Sequence changes in a nanobody against a Micrococcaceae M1 family aminopeptidase

The target was an M1 family aminopeptidase from Micrococcaceae.

Target sequence: MWLNEGWATYVEWLWAEHQGKATVAKQFTETVAELDGKNLWALDISNPGRDNLFAEQVYRRGAATLHALRARIGDAAFFAGAAEWLDRYANSSATTGDFEAVMEEASGQQLDAFFNDWLRKGDRPAMP

Starting nanobody (VHH), numbered sequentially along the chain: QVQLVESGGGLVQAGGSLRLSCAASGRTRSILLMGWFRQAPGKERESVAAISLSGSRTHYADSVKGRFTISRDNSKNTVYLQMNSLKPEDTAVYYCAALVLDLNDPFLLYEYWGQGTQVTVSS

Backbone model:
């Protein structure tokens, strides 16, 4: 599932940056370059199937999606929505749609097109 | 706030094993990631291993890969470090750390640290 593994990957990026190592921006840029070079934007990562030849790239694309969302809605809304989602995840299973709803509520924005572009559409999304 | 308490350190011969535990308490739902760090006398503190909130992702320093295993129990409040094939260079104070999301502060992310547990590996 892109969401759980994307978050795990993004938290690793956040930790590295907090430790004064590679920045989140650098990890994002390198991930985008890999996806471009491997032509992996076509994959629908919201439902990638059981046999996942590119599992690590799916995870990193998930992390890149979260970073692009953070850039789109701003830190305050992003981390407020993250805290709500983490609380809900600890008590129940969360779907991609649940996450989208939490982030729309936190930001006051419609994010349907954003998530479609970054997770499902199959074209390179607009970069933040 | 989050409090972290380490246990399981001690003296062991080279080639032996130890299991460290880190019990987290307080606002544990805000923990994004937990990990182990170590500091030998006269050296800088270094990362050893980390585990995500769900337990699905782990990371290891190259120096411990294949020998150390980080895990999390079903309660999600305790993280373990299984240390096998210990070497004298593994001698250090081992610290548990957590990256925590705190919405009440403008920086939003905090590291919390335990007080450390001594591991000594004799040759």
């Amino acid at each position: 599932m892109w969401l759980n593994e994307g978050w795990a990957t993004y938290v690793e990026w956040l930790w590295a940056e907090h430790q004064g190592k590679a920045t989140v921006a650098k990890q994002f840029t390198e991930t985008v370059a890999e996806l471009d070079g491997k032509n992996l934007w076509a994959l629908d990562i919201s439902n990638p199937g059981r046999d996942n030849l590119f599992a690590e790239q799916v995870y990193r694309r998930g992390a890149a999606t979260l970073h692009a969302l953070r850039a789109r809605i701003g830190d305050a809304a992003f981390f407020a929505g993250a805290a709500e989602w983490l609380d809900r995840y600890a008590n129940s299973s969360a779907t991609t749609g649940d996450f989208e709803a939490v982030m729309e509520e936190a930001s006051g924005q419609q994010l349907d097109a954003f998530f479609n572009d970054w997770l499902r559409k199959g074209d390179r999304p607009a970069m933040p | 706030q989050v409090q972290l308490v380490e246990s399981g350190g001690g003296l062991v011969q080279a080639g032996g094993s130890l299991r460290l535990s880190c019990a987290a308490s307080g606002r544990t739902r805000s923990i994004l990631l937990m990990g182990w760090f170590r500091q030998a006398p006269g050296k800088e503190r270094e990362s050893v291993a980390a585990i995500s909130l769900s337990g699905s992702r782990t990371h290891y320093a190259d120096s411990v890969k294949g020998r150390f295993t980080i895990s999390r129990d079903n309660s999600k409040n305790t993280v373990y470090l299984q240390m096998n094939s210990l070497k004298p260079e593994d001698t250090a104070v081992y610290y548990c750390a957590a990256l925590v999301l705190d919405l009440n502060d403008p920086f939003l992310l905090y590291e919390y640290w335990g007080q450390g547990t001594q591991v000594t590996v004799s040759s």

All structures and binding changes described here were predicted by computation, and none was measured in the lab.

1. The first trial changed R to S at position 57, in the binder's CDR2. The arginine had formed salt bridges with target E5 and E12, hydrogen-bonded to T9 and rested against A8. The change was predicted to weaken binding, and the starting design was kept. The variant could not be placed reliably on the target, probably because a short, neutral serine could not engage the glutamates on that helix.

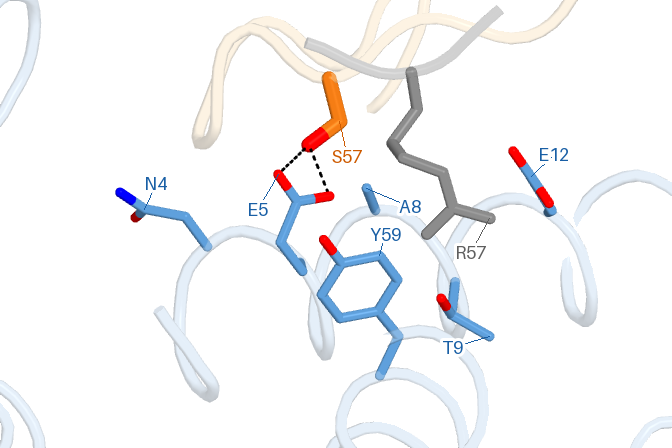
R to S at binder position 57, with the old side chain gray, the new one orange, and target N4, E5, A8, T9, E12 and Y59 blue. Only one of the repeated predictions is pictured each time, with dashes for its possible hydrogen bonds; only those that persist from model to model count as bonds in the text.

2. Next came R to Y at position 57, replacing the same partner of target E5 and E12. This variant underperformed the starting design in silico and was dropped. Its binding geometry was also uncertain. Tyrosine offers bulk and a hydroxyl but no positive charge, which suggested that size alone did not satisfy this acidic patch.

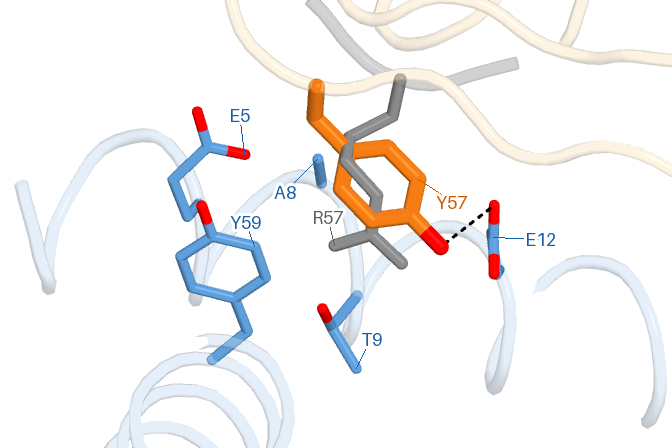
R to Y at binder position 57, beside target E5, A8, T9, E12 and Y59.

3. In CDR3, L to Y at position 99 replaced a leucine that lay against target W15 and H18. The result was a large predicted loss, so leucine stayed. No dependable model of the complex emerged to explain it. The larger, more polar side chain may have fitted poorly among the neighbours it had in this particular design.

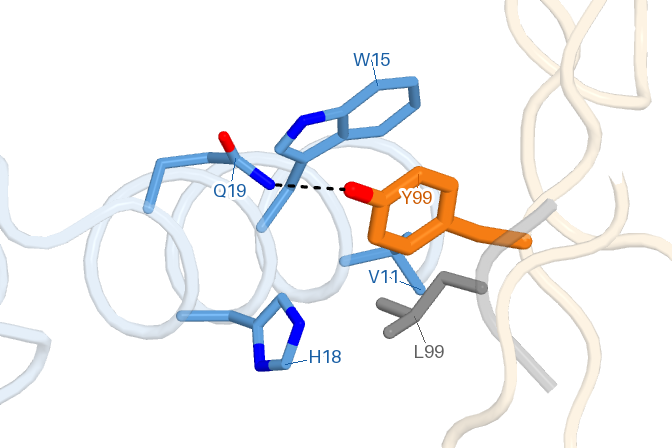
L to Y at binder position 99, with target V11, W15, H18 and Q19.

4. The change of L to I at position 53 involved a CDR2 residue that only grazed target L86. It was predicted to be tolerated, with no advantage, and was not kept. The isoleucine made no consistent contact, and binder L101 lost its packing against target A82. Position 53 seemed to contribute little to the interface.

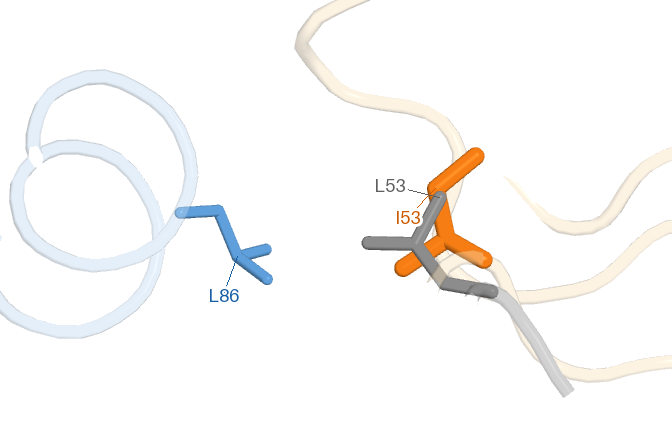
L to I at binder position 53, near target L86.

5. This trial combined R to K at position 57 with L to P at position 109. The arginine had paired with target E5 and E12, while the CDR3 leucine had touched target L14. Together the changes were predicted to be damaging, and both were discarded. The model gave no trustworthy pose. Lysine keeps the charge but lacks arginine's spread of hydrogen-bond donors, and proline restricts the backbone, so either could have been responsible.

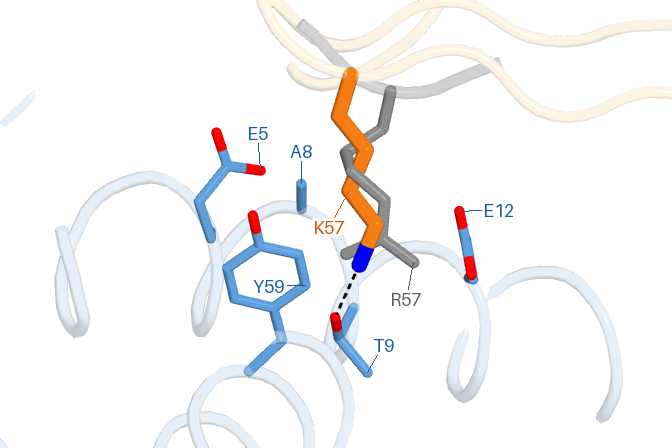
R to K at binder position 57, with target E5, A8, T9, E12 and Y59.

6. At the base of CDR3, A to M at position 97 lengthened a side chain that touched target W15. Predicted binding was essentially unchanged, and the starting sequence remained the best design so far. Methionine still met W15, while binder framework residue F37 lost contact with target Q19. The added length apparently found nothing new to grip.

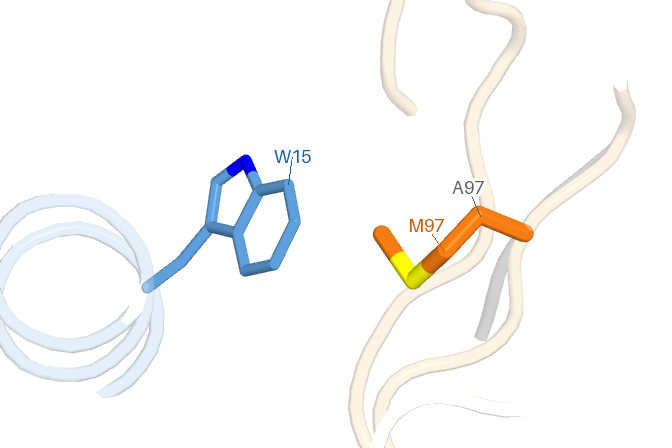
A to M at binder position 97, next to target W15.

7. Back in CDR2, S to I at position 52 replaced a serine that only just reached target A8. The variant outperformed the starting design in silico by a wide margin and became the best design so far. Isoleucine nestled against target A8, V11 and E12, probably covering nonpolar helix surface that serine had left open. Packing also appeared between binder R57 and target T9, binder L108 and target D75, and binder E111 and target W15, although binder S56 lost its hydrogen bond to target E5.

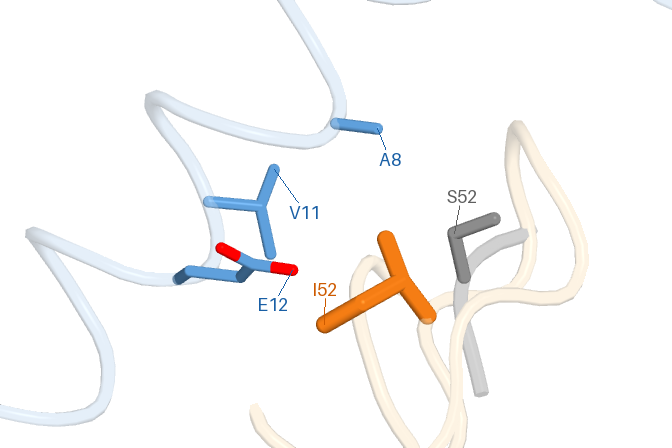
S to I at binder position 52, with target A8, V11 and E12.

8. With I52 in place, L to V at position 53 was paired with S to I at position 54. The leucine had no persistent contact, and the serine brushed target W7 and A8. The pair was neutral in silico and was not carried forward. V53 stayed out of the interface, whereas I54 lay against target N4, W7 and L86. That packing may have been offset in CDR3, where L103 lost target F79 and A80, and F107 replaced L108 against target D75.

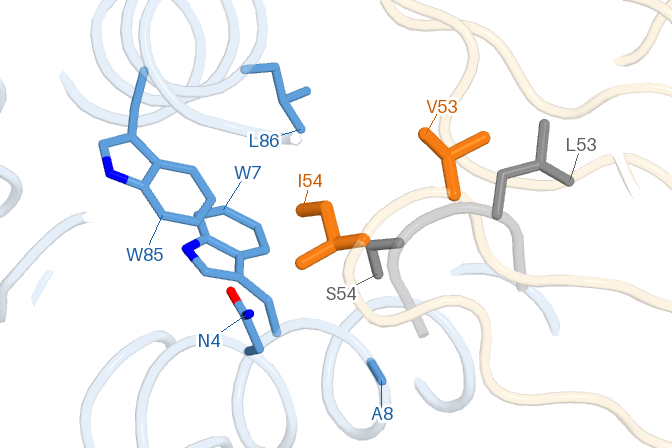
L to V at binder position 53 and S to I at position 54, with target N4, W7, A8, W85 and L86.

9. In CDR1, S to R at position 30 altered a residue with no stable target contact. This was predicted to strengthen binding and was adopted alongside I52. R30 leaned on target A83 and formed a salt bridge with D87, while binder R29 gave up its own bridge to that aspartate. Binder S54 gained a hydrogen bond to the backbone of target N4, and binder L33 lost target V11. Position 30 may have been the better place from which to reach D87, since it supplied packing as well as charge.

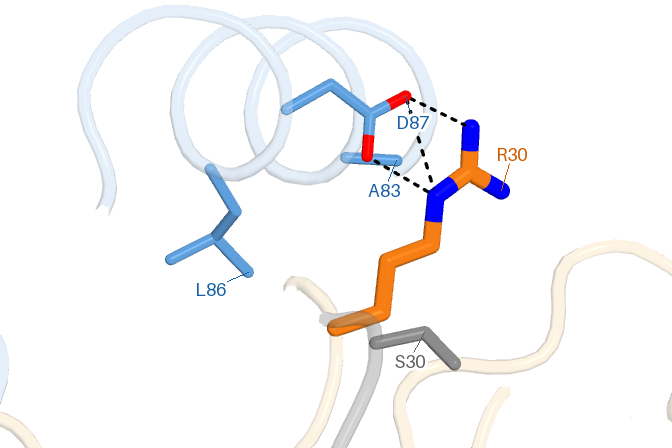
S to R at binder position 30, with target A83, L86 and D87.

10. Two CDR3 changes came together, L to F at position 99 and E to L at position 111. L99 had contacted target W15 and H18, and E111 had both touched and hydrogen-bonded to H18. The combination gave a predicted gain and became the best design so far. F99 spanned target L14, W15 and H18, L111 sat against W15 and H18, and binder L109 picked up target F79. Broader nonpolar coverage of these rings plausibly outweighed the lost hydrogen bond, though this trial could not apportion the credit.

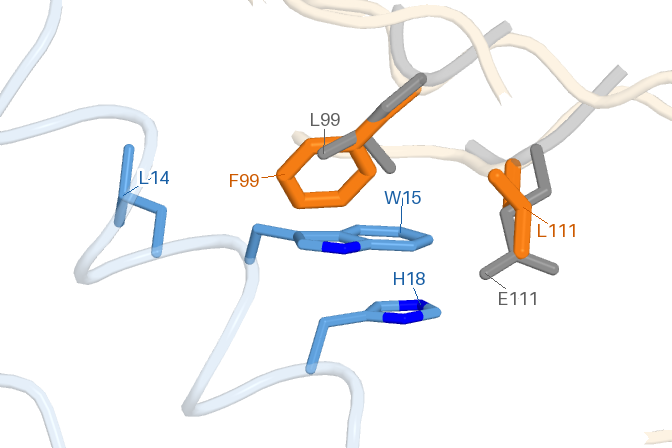
L to F at binder position 99 and E to L at position 111, with target L14, W15 and H18.

11. The next trial joined R to S at position 29 with F to Y at position 99. R29 had hydrogen-bonded to the backbone of target D87 and lain against D87 and A90, while F99 covered target L14, W15 and H18. The changes were predicted to be tolerated without benefit, and neither was kept. S29 hydrogen-bonded to D87, and Y99 retained the phenylalanine's partners. Given the large predicted loss in trial 3, tyrosine's effect here probably depended on the surrounding sequence, though the contacts did not show how.

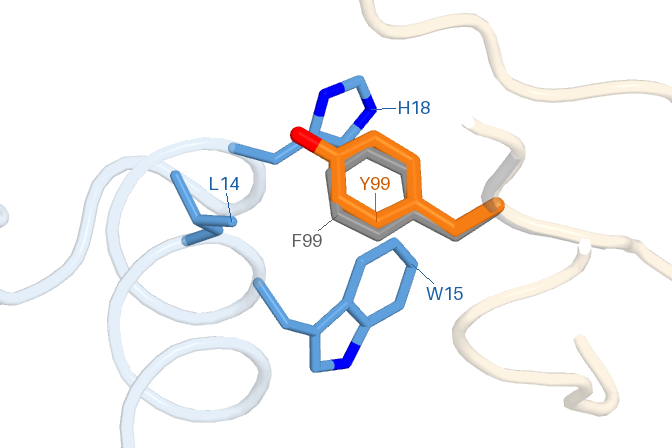
F to Y at binder position 99, with target L14, W15 and H18.

12. The change of R to W at position 57 replaced an arginine engaged with target E5, A8, T9 and E12. It was predicted to be severely damaging, and arginine was retained. Tryptophan rested on A8 and E12 but made none of the salt bridges or hydrogen bonds. Binder R29, L32 and I52 also lost packing against target D87, W7 and E12 respectively, although binder L33 regained target V11. As with serine and tyrosine, the likeliest cause was removal of the charged network.

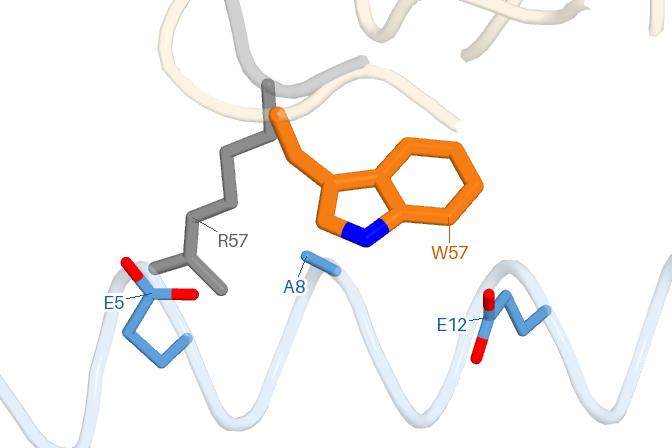
R to W at binder position 57, with the old binder laid onto the new pose, beside target E5, A8 and E12.

13. With F to M at position 99, a flexible chain replaced the ring lying against target L14, W15 and H18. The variant underperformed the best design so far in silico and was set aside. Methionine held only W15. Because this change came alone, it suggested that the ring's reach across the patch mattered in this background.

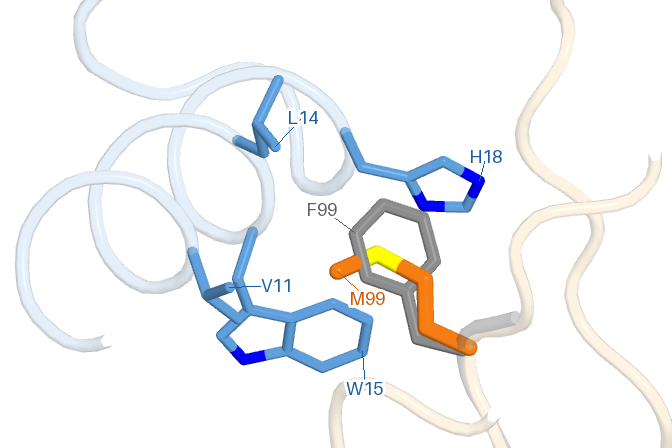
F to M at binder position 99, with target V11, L14, W15 and H18.

14. In CDR2, S to P at position 54 replaced the serine hydrogen-bonded to the backbone of target N4. Predicted binding hardly moved, so serine stayed. Proline touched target W7 instead, and binder R57 lost its packing against target E12. A small polar contact seemed to have been traded for a nonpolar one of similar worth.

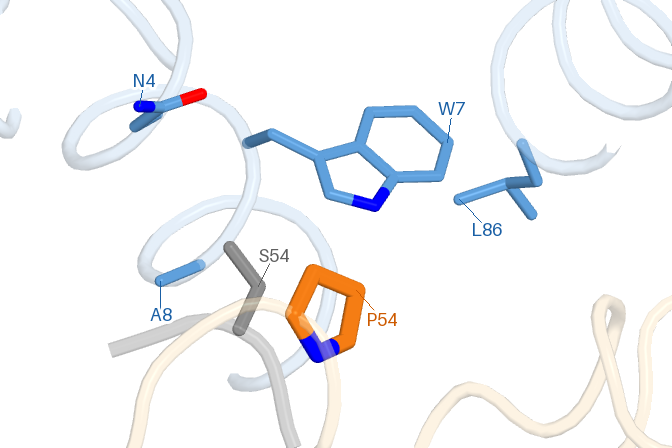
S to P at binder position 54, with target N4, W7, A8 and L86.

15. Here I to L at position 52 was combined with L to E at position 111. I52 had contacted target A8, V11 and E12, and L111 had contacted target W15 and H18. The outcome was a predicted loss, and neither change was adopted. Both new residues kept the same partners, and E111 recovered its hydrogen bond to H18, so the contacts did not explain the result. A poorer fit for leucine or the cost of partly burying a glutamate could have contributed.

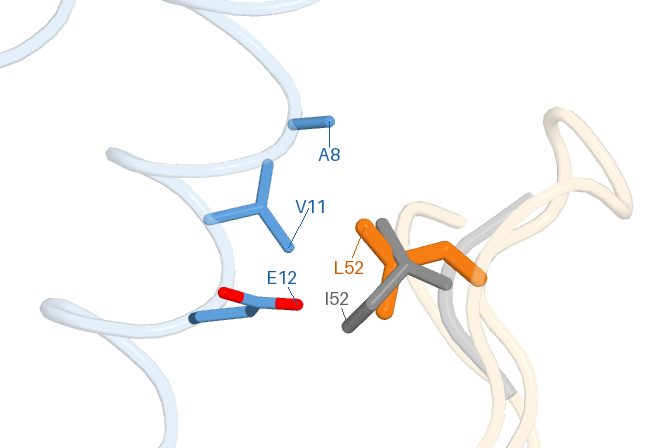
I to L at binder position 52, with target A8, V11 and E12.

16. In CDR1, R to Q at position 29 removed the charge from a residue lying against target D87 and A90. The change made no appreciable difference in silico and was not retained. Glutamine hydrogen-bonded to D87 and packed against it, while binder R57 lost its packing on target E12. With binder R30 supplying the salt bridge, a charge at position 29 appeared dispensable.

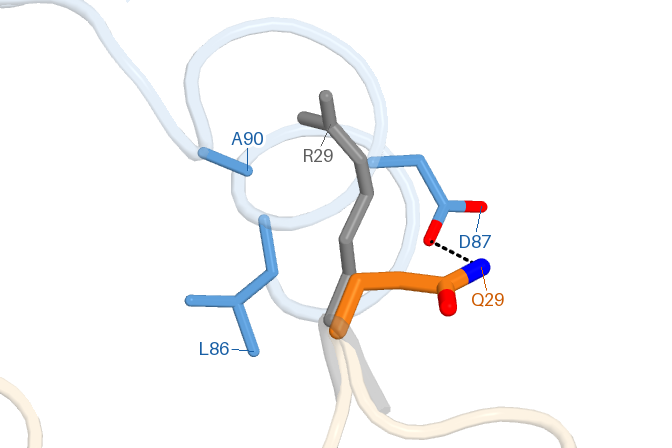
R to Q at binder position 29, with target L86, D87 and A90.

The best design overall came from trial 10. It carried S to R at position 30, S to I at position 52, L to F at position 99 and E to L at position 111. It far outperformed the starting design in silico, and its interface was modelled with confidence.

Final sequence: QVQLVESGGGLVQAGGSLRLSCAASGRTRRILLMGWFRQAPGKERESVAAIILSGSRTHYADSVKGRFTISRDNSKNTVYLQMNSLKPEDTAVYYCAAFVLDLNDPFLLYLYWGQGTQVTVSS

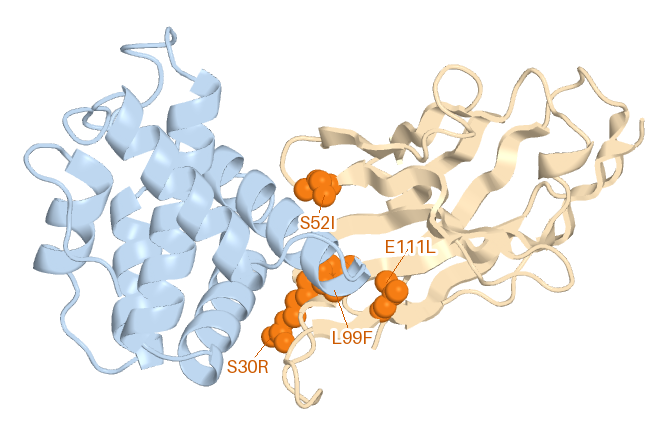
The whole final complex, with the target pale blue, the binder pale orange and the side chains that differ from the start as orange spheres.

Against this target, the predictions favored arginines facing the acidic sites and close nonpolar packing along the helices. Binder R57 served target E5, T9 and E12, and binder R30 served target D87. Isoleucine at binder position 52 suited the surface around target A8 and V11, while phenylalanine at 99 together with leucine at 111 suited target L14, W15 and H18. Binder L101, L103, L108 and L109 covered the region around target F79, though none was tested alone. Binder positions 29, 53, 54 and 97 accepted the substitutions tried without predicted gain. The predictions argued against replacing R57, against methionine at 99, and against tyrosine there in the starting background. They also disfavored K57 with P109 and L52 with E111, each tested only as a pair.